# Side-chain replacements in a nanobody against a transglutaminase-like protein

The target was a transglutaminase-like domain-containing protein from an Alphaproteobacteria bacterium.

Target sequence: MPVQPTIGRMSLSEAQAYLNGGLVGLDVFQLREGVPPISEALRSGRLRYERRDEEEHWKNIREIWADGFGDCEDLASAIAAELIFFRGHRAELRLFRVRPGLVHAVAVDLTTGEVYDPSRTGGMGAP

Starting nanobody, numbered sequentially along the chain: EVQLVESGGGLVQAGGSLRLSCVASGIIDDNSIMAWYRQPPGNERDWVATILYDDGIYADSVKGRFTVSRDNAKNTLYLQMNSLEPEDTATYYCWDDDNKIWGQGTLVTVSS

Structure prediction before any mutation:
Amino acid sequence: MPVQPTIGRMSLSEAQAYLNGGLVGLDVFQLREGVPPISEALRSGRLRYERRDEEEHWKNIREIWADGFGDCEDLASAIAAELIFFRGHRAELRLFRVRPGLVHAVAVDLTTGEVYDPSRTGGMGAP
Amino acid sequence: EVQLVESGGGLVQAGGSLRLSCVASGIIDDNSIMAWYRQPPGNERDWVATILYDDGIYADSVKGRFTVSRDNAKNTLYLQMNSLEPEDTATYYCWDDDNKIWGQGTLVTVSS
């Protein structure tokens, strides 16, 4: 597994660029290899959104399935990858500083303008 | 039931500016996802801009010219449109993603 950079040493913009260039790309590759998409499973509750501790590793889709959950960055990256791979749309993960010490992630479909927030109401923000 | 009412549309000369407003009957806050779409005459609705927290996300055709913002105290979403072009002529619709509700639209006509 490639070593991820130290998260606490990146600006929000740098973290966003890393996730879009790295994790989303890896997720697209895994979808192409046949790893199941997570969106329906997130909507149904088979996979869960869970807020995690500070010592985090950003999960790819295989890891989300293996663990049964992901945080907002994990799930938003996977959803963006699904929009890219299955719909052929332009899509990306976007990070927002909600308040000091709290960052949130969503997937944005840049073709349609739809936003998918994986923390919403039992996965209702999944495509 | 949440309702959205757009206003501020009208006739404007190319190169001009216009500010659209969308008043929501329900409460909006920073984590509400709201958006502007537009429907040019005889065409499908196209995405214009989306706001989440303090950040706007824009379609390429309007980036740098349009700014989305909101005033949560007034339950109002805004679209500031600058450097207007005739191709911006459309009915502009407000969208509340949380409730999946459209407004009724406000017409913007940009004359050359």

None of these nanobodies was made or assayed; all structures and binding effects are predictions.

## Variant 1: D55F+I57Q

We began in the nanobody's CDR2, where Asp55 lay against the target's Phe96, and Ile57 against its Arg94 and Val108. With D55F+I57Q, predicted binding was far weaker. The variant could not be placed on the target with confidence, so there were no reliable contacts to interpret and no way to separate the replacements. We kept the starting design as the current lead.

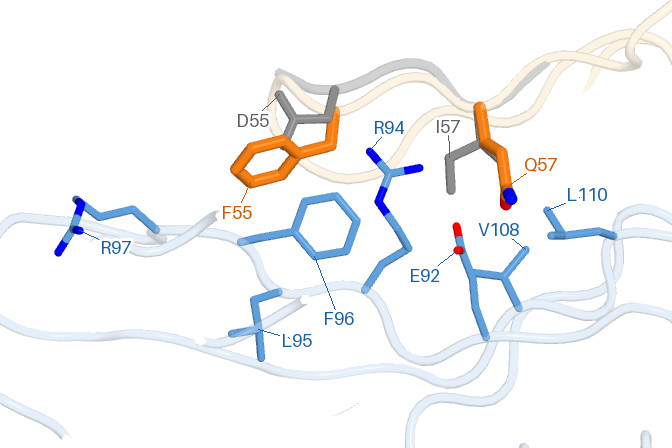
D55F+I57Q laid onto the earlier pose near target Arg94, Phe96 and Val108, with old side chains gray, new ones orange and target residues blue. Each close-up shows one of several predicted models, with close polar atoms joined by dashes; only those that persist from model to model count as bonds in the text.

## Variant 2: G56N

Between those positions sat Gly56, which only grazed the target's Arg94. G56N was predicted to be neutral, and the current lead stayed. Asparagine found no stable partner. Nanobody Asn31 and Ile33 both lost contact with target Arg120, apparently at little cost.

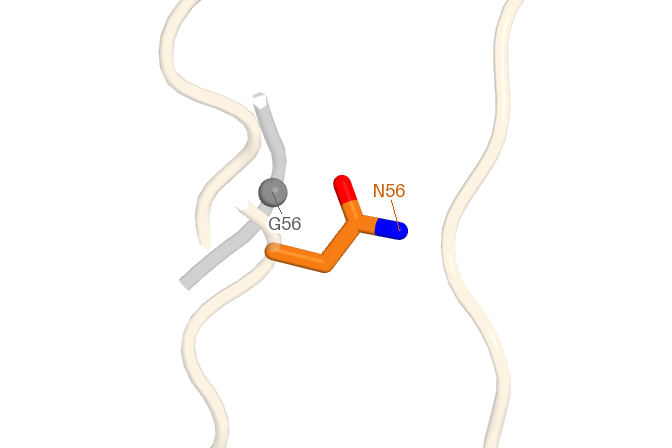
G56N, with no target residue close enough to draw.

## Variant 3: D97S

In CDR3, Asp97 had only a glancing contact with the target's Val115. D97S gave a better predicted binder and became the current lead. Serine made no consistent contact, so the contacts did not explain the gain. Perhaps it helped to remove a charge near the target's nonpolar Val115 and acidic Glu114.

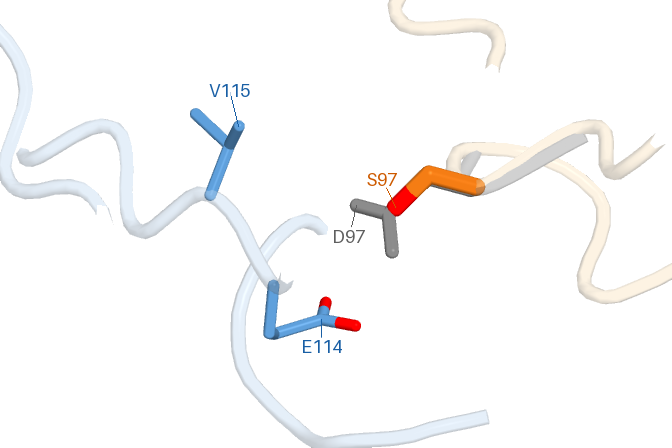
D97S beside target Glu114 and Val115.

## Variant 4: N31W+K100S

Next came Asn31 in CDR1, which made a backbone hydrogen bond to target Arg120, and Lys100 in CDR3, which brushed target Met124. The calculation strongly disfavored N31W+K100S, and we set it aside.

Trp31 rested on the target's Val98 instead of bonding to Arg120, while Ser100 had no steady partner. Nanobody Leu52 picked up target Arg94, but Ile33, Tyr53 and Asp55 lost their packing on target Arg120, Val98 and Phe96, respectively. The bulky indole may have crowded out Tyr53, although neither replacement was tried alone.

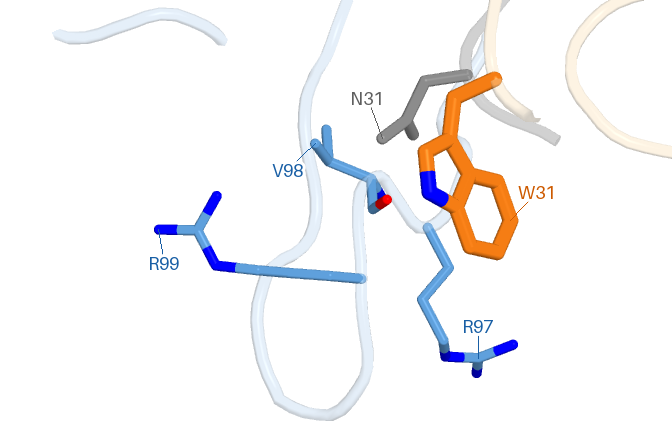
N31W near target Arg97, Val98 and Arg99, with the old binder laid onto the new pose.

## Variant 5: L52Y

Back in CDR2, Leu52 sat on Phe96 and Val106, hydrophobic residues on the target's strands. With L52Y the modelled interface improved, making this the current lead, with Ser97 retained.

Tyrosine kept that packing and reached on to the target's Asp117 and Arg120, hydrogen bonding to both. It probably suited the spot because its ring could cover a nonpolar surface while its hydroxyl met the charged rim.

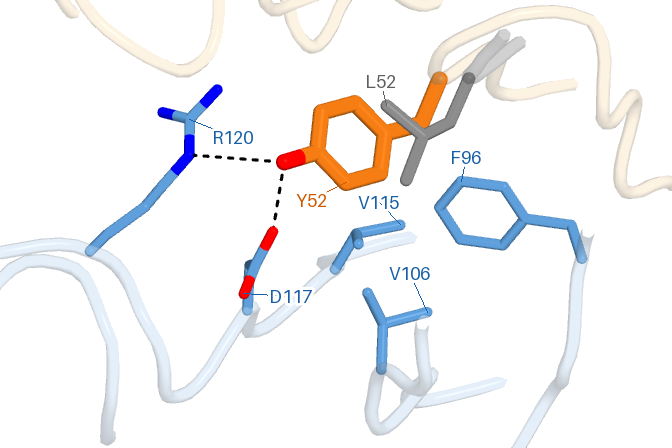
L52Y among target Phe96, Val106, Val115, Asp117 and Arg120.

## Variant 6: G56N

We met G56N again, now alongside Tyr52 and Ser97, with Gly56 still just skimming target Arg94. This time predicted binding was much weaker, and glycine stayed. Asparagine made the same marginal contact, which left the drop unexplained. A replacement's predicted effect evidently need not carry over between backgrounds.

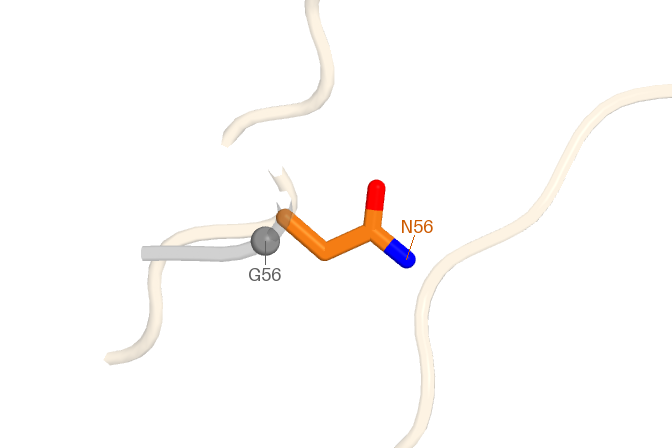
G56N in the Tyr52 background, with no target residue within drawing range.

## Variant 7: Y52F

Y52F removed the hydroxyl from Tyr52, which packed on the target's Phe96 and Val106 and bonded to its Asp117 and Arg120. The result was a poorer predicted binder, so tyrosine remained. Phenylalanine held the hydrophobic contacts but lost the charged partners, suggesting that the hydroxyl was useful in this version of the loop.

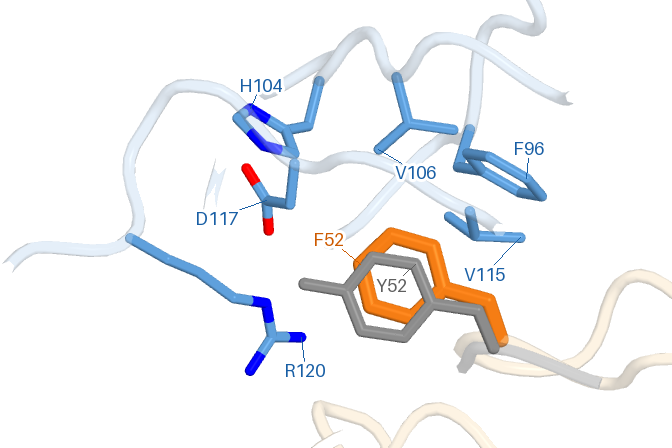
Y52F with target Phe96, Val106, Asp117 and Arg120.

## Variant 8: Y53V

Its CDR2 neighbor, Tyr53, lay across the target's Phe96 and Val98. The modelled interface deteriorated sharply with Y53V, which was dropped.

Valine reached only Phe96. In addition, nanobody Tyr52 no longer packed on target Asp117, and Asp55 lost a salt bridge to target Arg94 that had appeared in the current lead. A short, branched side chain probably could not span this surface or support the surrounding loop.

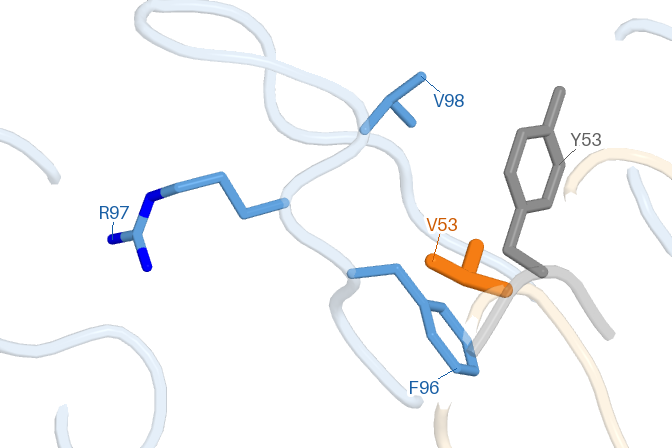
Y53V beside target Phe96, Arg97 and Val98.

## Variant 9: Y52I

Y52I put a branched aliphatic side chain in place of Tyr52, which spanned the target's Phe96, Val106, Asp117 and Arg120. It was predicted to be deleterious, and the current lead stood. Isoleucine touched only Phe96, with no hydrogen bonds. Hydrophobicity alone seemed insufficient here without the reach of a ring.

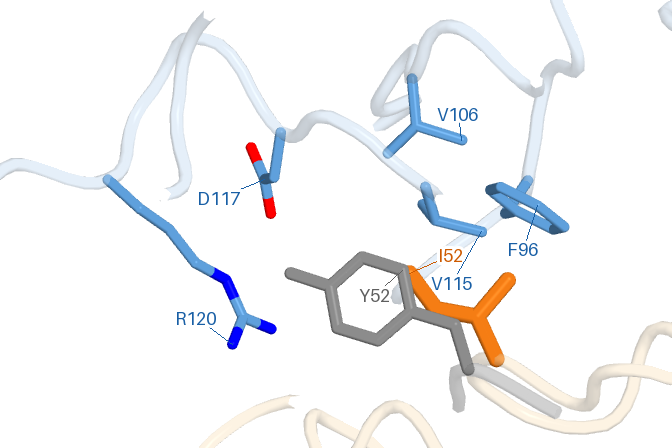
Y52I near target Phe96, Val106, Asp117 and Arg120.

## Variant 10: D98L

In CDR3, Asp98 formed a salt bridge with the target's Arg120 and leaned on its Met124. D98L was a far poorer predicted binder and was not kept.

Leucine preserved the Met124 contact but could not pair with arginine. Nanobody Ile33 moved from target Arg120 to Met124, while Tyr53 and Ile57 came away from target Phe96 and Arg94. The salt bridge likely anchored this side of the interface.

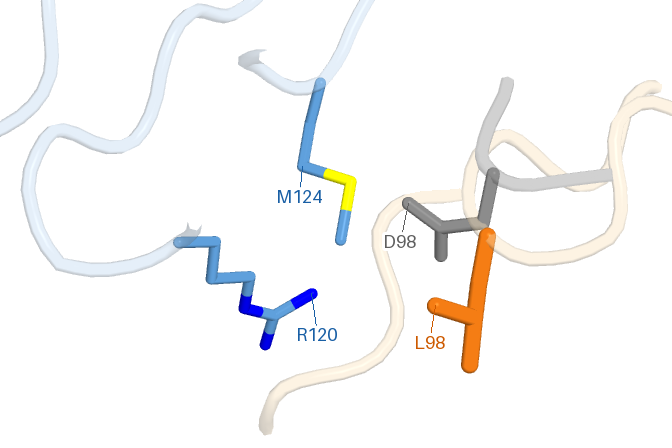
D98L with target Arg120 and Met124.

## Variant 11: Y52F+D55E

This pair changed Tyr52, with its hydrophobic packing and hydrogen bonds to target Asp117 and Arg120, and Asp55, which bridged to target Arg94 and touched Phe96. The calculation favored Y52F+D55E, and it became the current lead, still carrying Ser97.

Phe52 gave up the hydrogen bonds but covered the target's Val108 and Val115 as well as Phe96 and Val106. Glu55 stayed on Phe96 without the salt bridge. Nanobody Tyr53 gained target His104, while Ile33 and Ile57 left target Arg120 and Arg94.

Since Y52F alone had weakened predicted binding, Glu55 made the difference in the presence of Phe52. Its longer side chain may have let the loop settle differently over the hydrophobic patch, but we never saw D55E by itself.

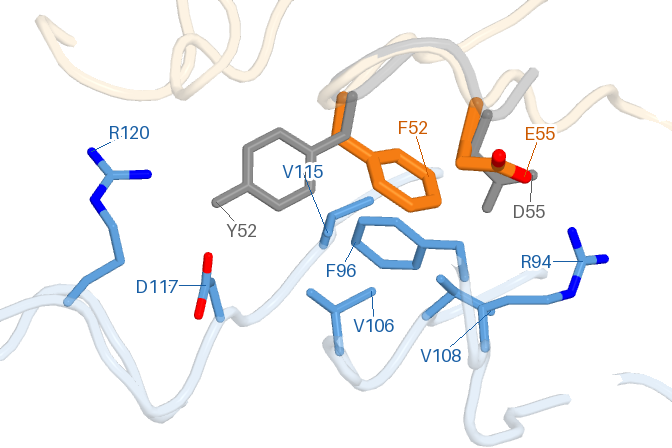
Y52F+D55E with target Arg94, Phe96, Val106, Val108 and Val115.

## Variant 12: G56R

G56R introduced a long, positive side chain at Gly56, still at the fringe of target Arg94. Predicted binding was essentially unchanged, as was the current lead. Arginine likewise only grazed Arg94, probably pointing mostly into solvent. Nanobody Ile33 regained target Arg120, while Thr50 lost its packing on target Val115.

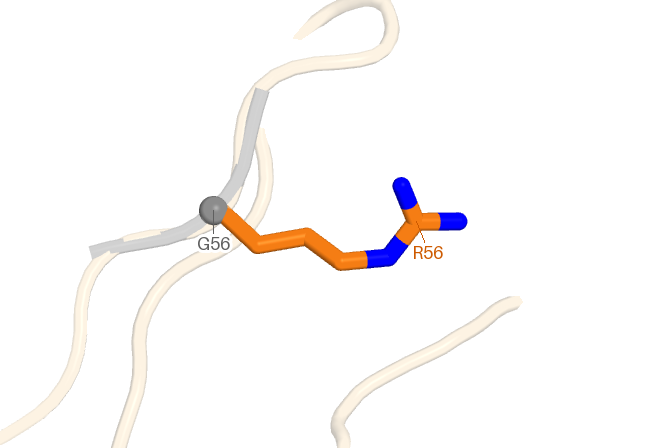
G56R, with no target residue near enough to be shown.

## Variant 13: N31D

In CDR1, Asn31 again held its backbone hydrogen bond to target Arg120. The calculation had no clear preference for or against N31D, so asparagine stayed. Aspartate kept the same bond, as one might expect of a similarly sized residue in a main-chain interaction, and its charge formed no salt bridge.

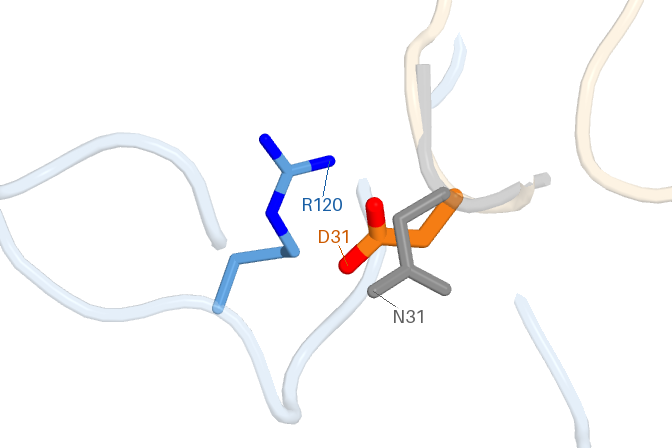
N31D next to target Arg120.

## Variant 14: G56S

G56S placed a small polar group at Gly56, whose only contact was its faint one with target Arg94. The modelled interface neither improved nor deteriorated, and we retained glycine. Serine was just as marginal, consistent with this position offering little to grip.

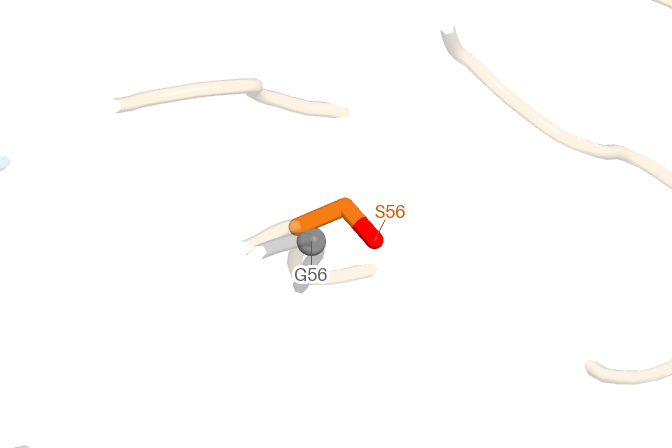
G56S, with no target residue close enough to appear.

## Variant 15: I57Q+D98F

Ile57 in CDR2 now packed on the target's Val108 and Leu110, while Asp98 in CDR3 paired with its Arg120 and touched Met124. I57Q+D98F was predicted to be strongly deleterious and was discarded.

No dependable binding pose emerged. Losing the carboxylate would fit the D98L result, and polar glutamine may have been ill suited to a nonpolar patch. Both variants containing I57Q lacked a reliable pose, but each carried another replacement, so its own effect remained uncertain.

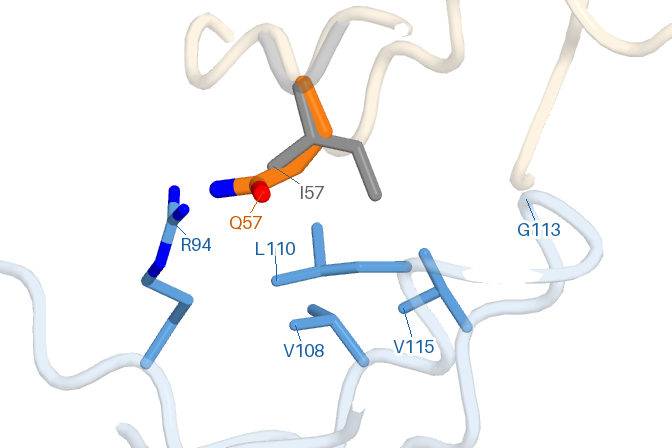
I57Q laid onto the earlier pose near target Arg94, Val108 and Leu110.

## Variant 16: I33W+Y53T

Ile33 in CDR1 rested on target Val115, and Tyr53 in CDR2 covered the target's Phe96, Val98 and His104 while hydrogen bonding to its Asp117. With I33W+Y53T, predicted binding was much weaker, and the current lead held.

The nanobody shifted on the target. Trp33 packed on target Glu114 and Val115 and bonded to the Val115 backbone, but Thr53 scarcely reached Phe96. Nanobody Asn31, Thr50 and Phe52 lost their contacts with target Arg120, Val115 and Val108, respectively. Shortening Tyr53 may have hurt, as with valine, though the larger Trp33 could also have displaced the binder.

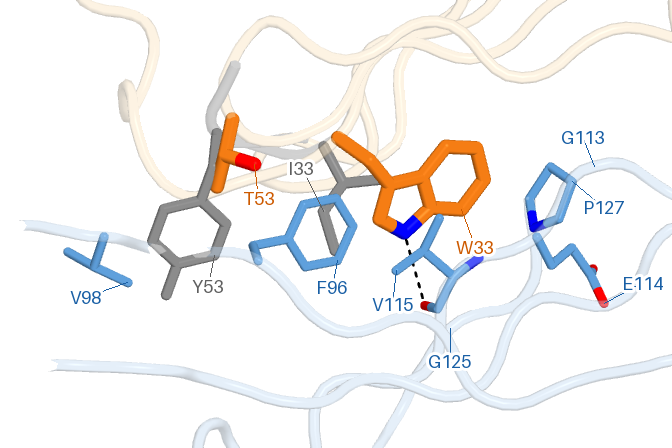
I33W+Y53T with target Phe96, Val98, Glu114 and Val115.

## What the target wants from a binder

The best design was variant 11, which differed from the start by L52F+D55E+D97S. It was a far better predicted binder, with a confidently modelled interface.

Final nanobody: EVQLVESGGGLVQAGGSLRLSCVASGIIDDNSIMAWYRQPPGNERDWVATIFYDEGIYADSVKGRFTVSRDNAKNTLYLQMNSLEPEDTATYYCWDSDNKIWGQGTLVTVSS

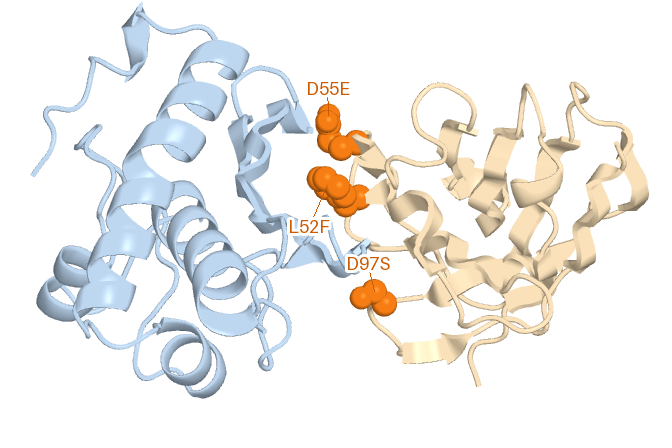
The final complex, with the target pale blue, the nanobody pale orange and side chains that differ from the start as orange spheres.

The predictions favored broad aromatic cover of the target's hydrophobic strands. At nanobody position 52, that meant tyrosine reaching target Asp117 and Arg120 or, better, phenylalanine accompanied by Glu55 and lying over target Phe96, Val106, Val108 and Val115. Tyr53 extended the cover to target Val98 and His104, with nonpolar Ile33 and Ile57 on target Val115 and Val108/Leu110.

At the edge, the calculations favored an acidic residue at nanobody position 98 facing target Arg120, and serine over aspartate at 97. Position 31 accepted asparagine or aspartate. Other modelled contacts were never varied: nanobody Tyr37 and Thr50 bonded to the backbone of target Thr112 and Gly113, Trp47 packed around target Leu110, and Asp60 paired with target Arg90.

The predictions argued against short side chains at nanobody position 53, isoleucine at 52 and hydrophobic residues at 98. Tryptophan at 31 or 33 and glutamine at 57 were suspect, though seen only in pairs. No replacement tried at Gly56 improved predicted binding.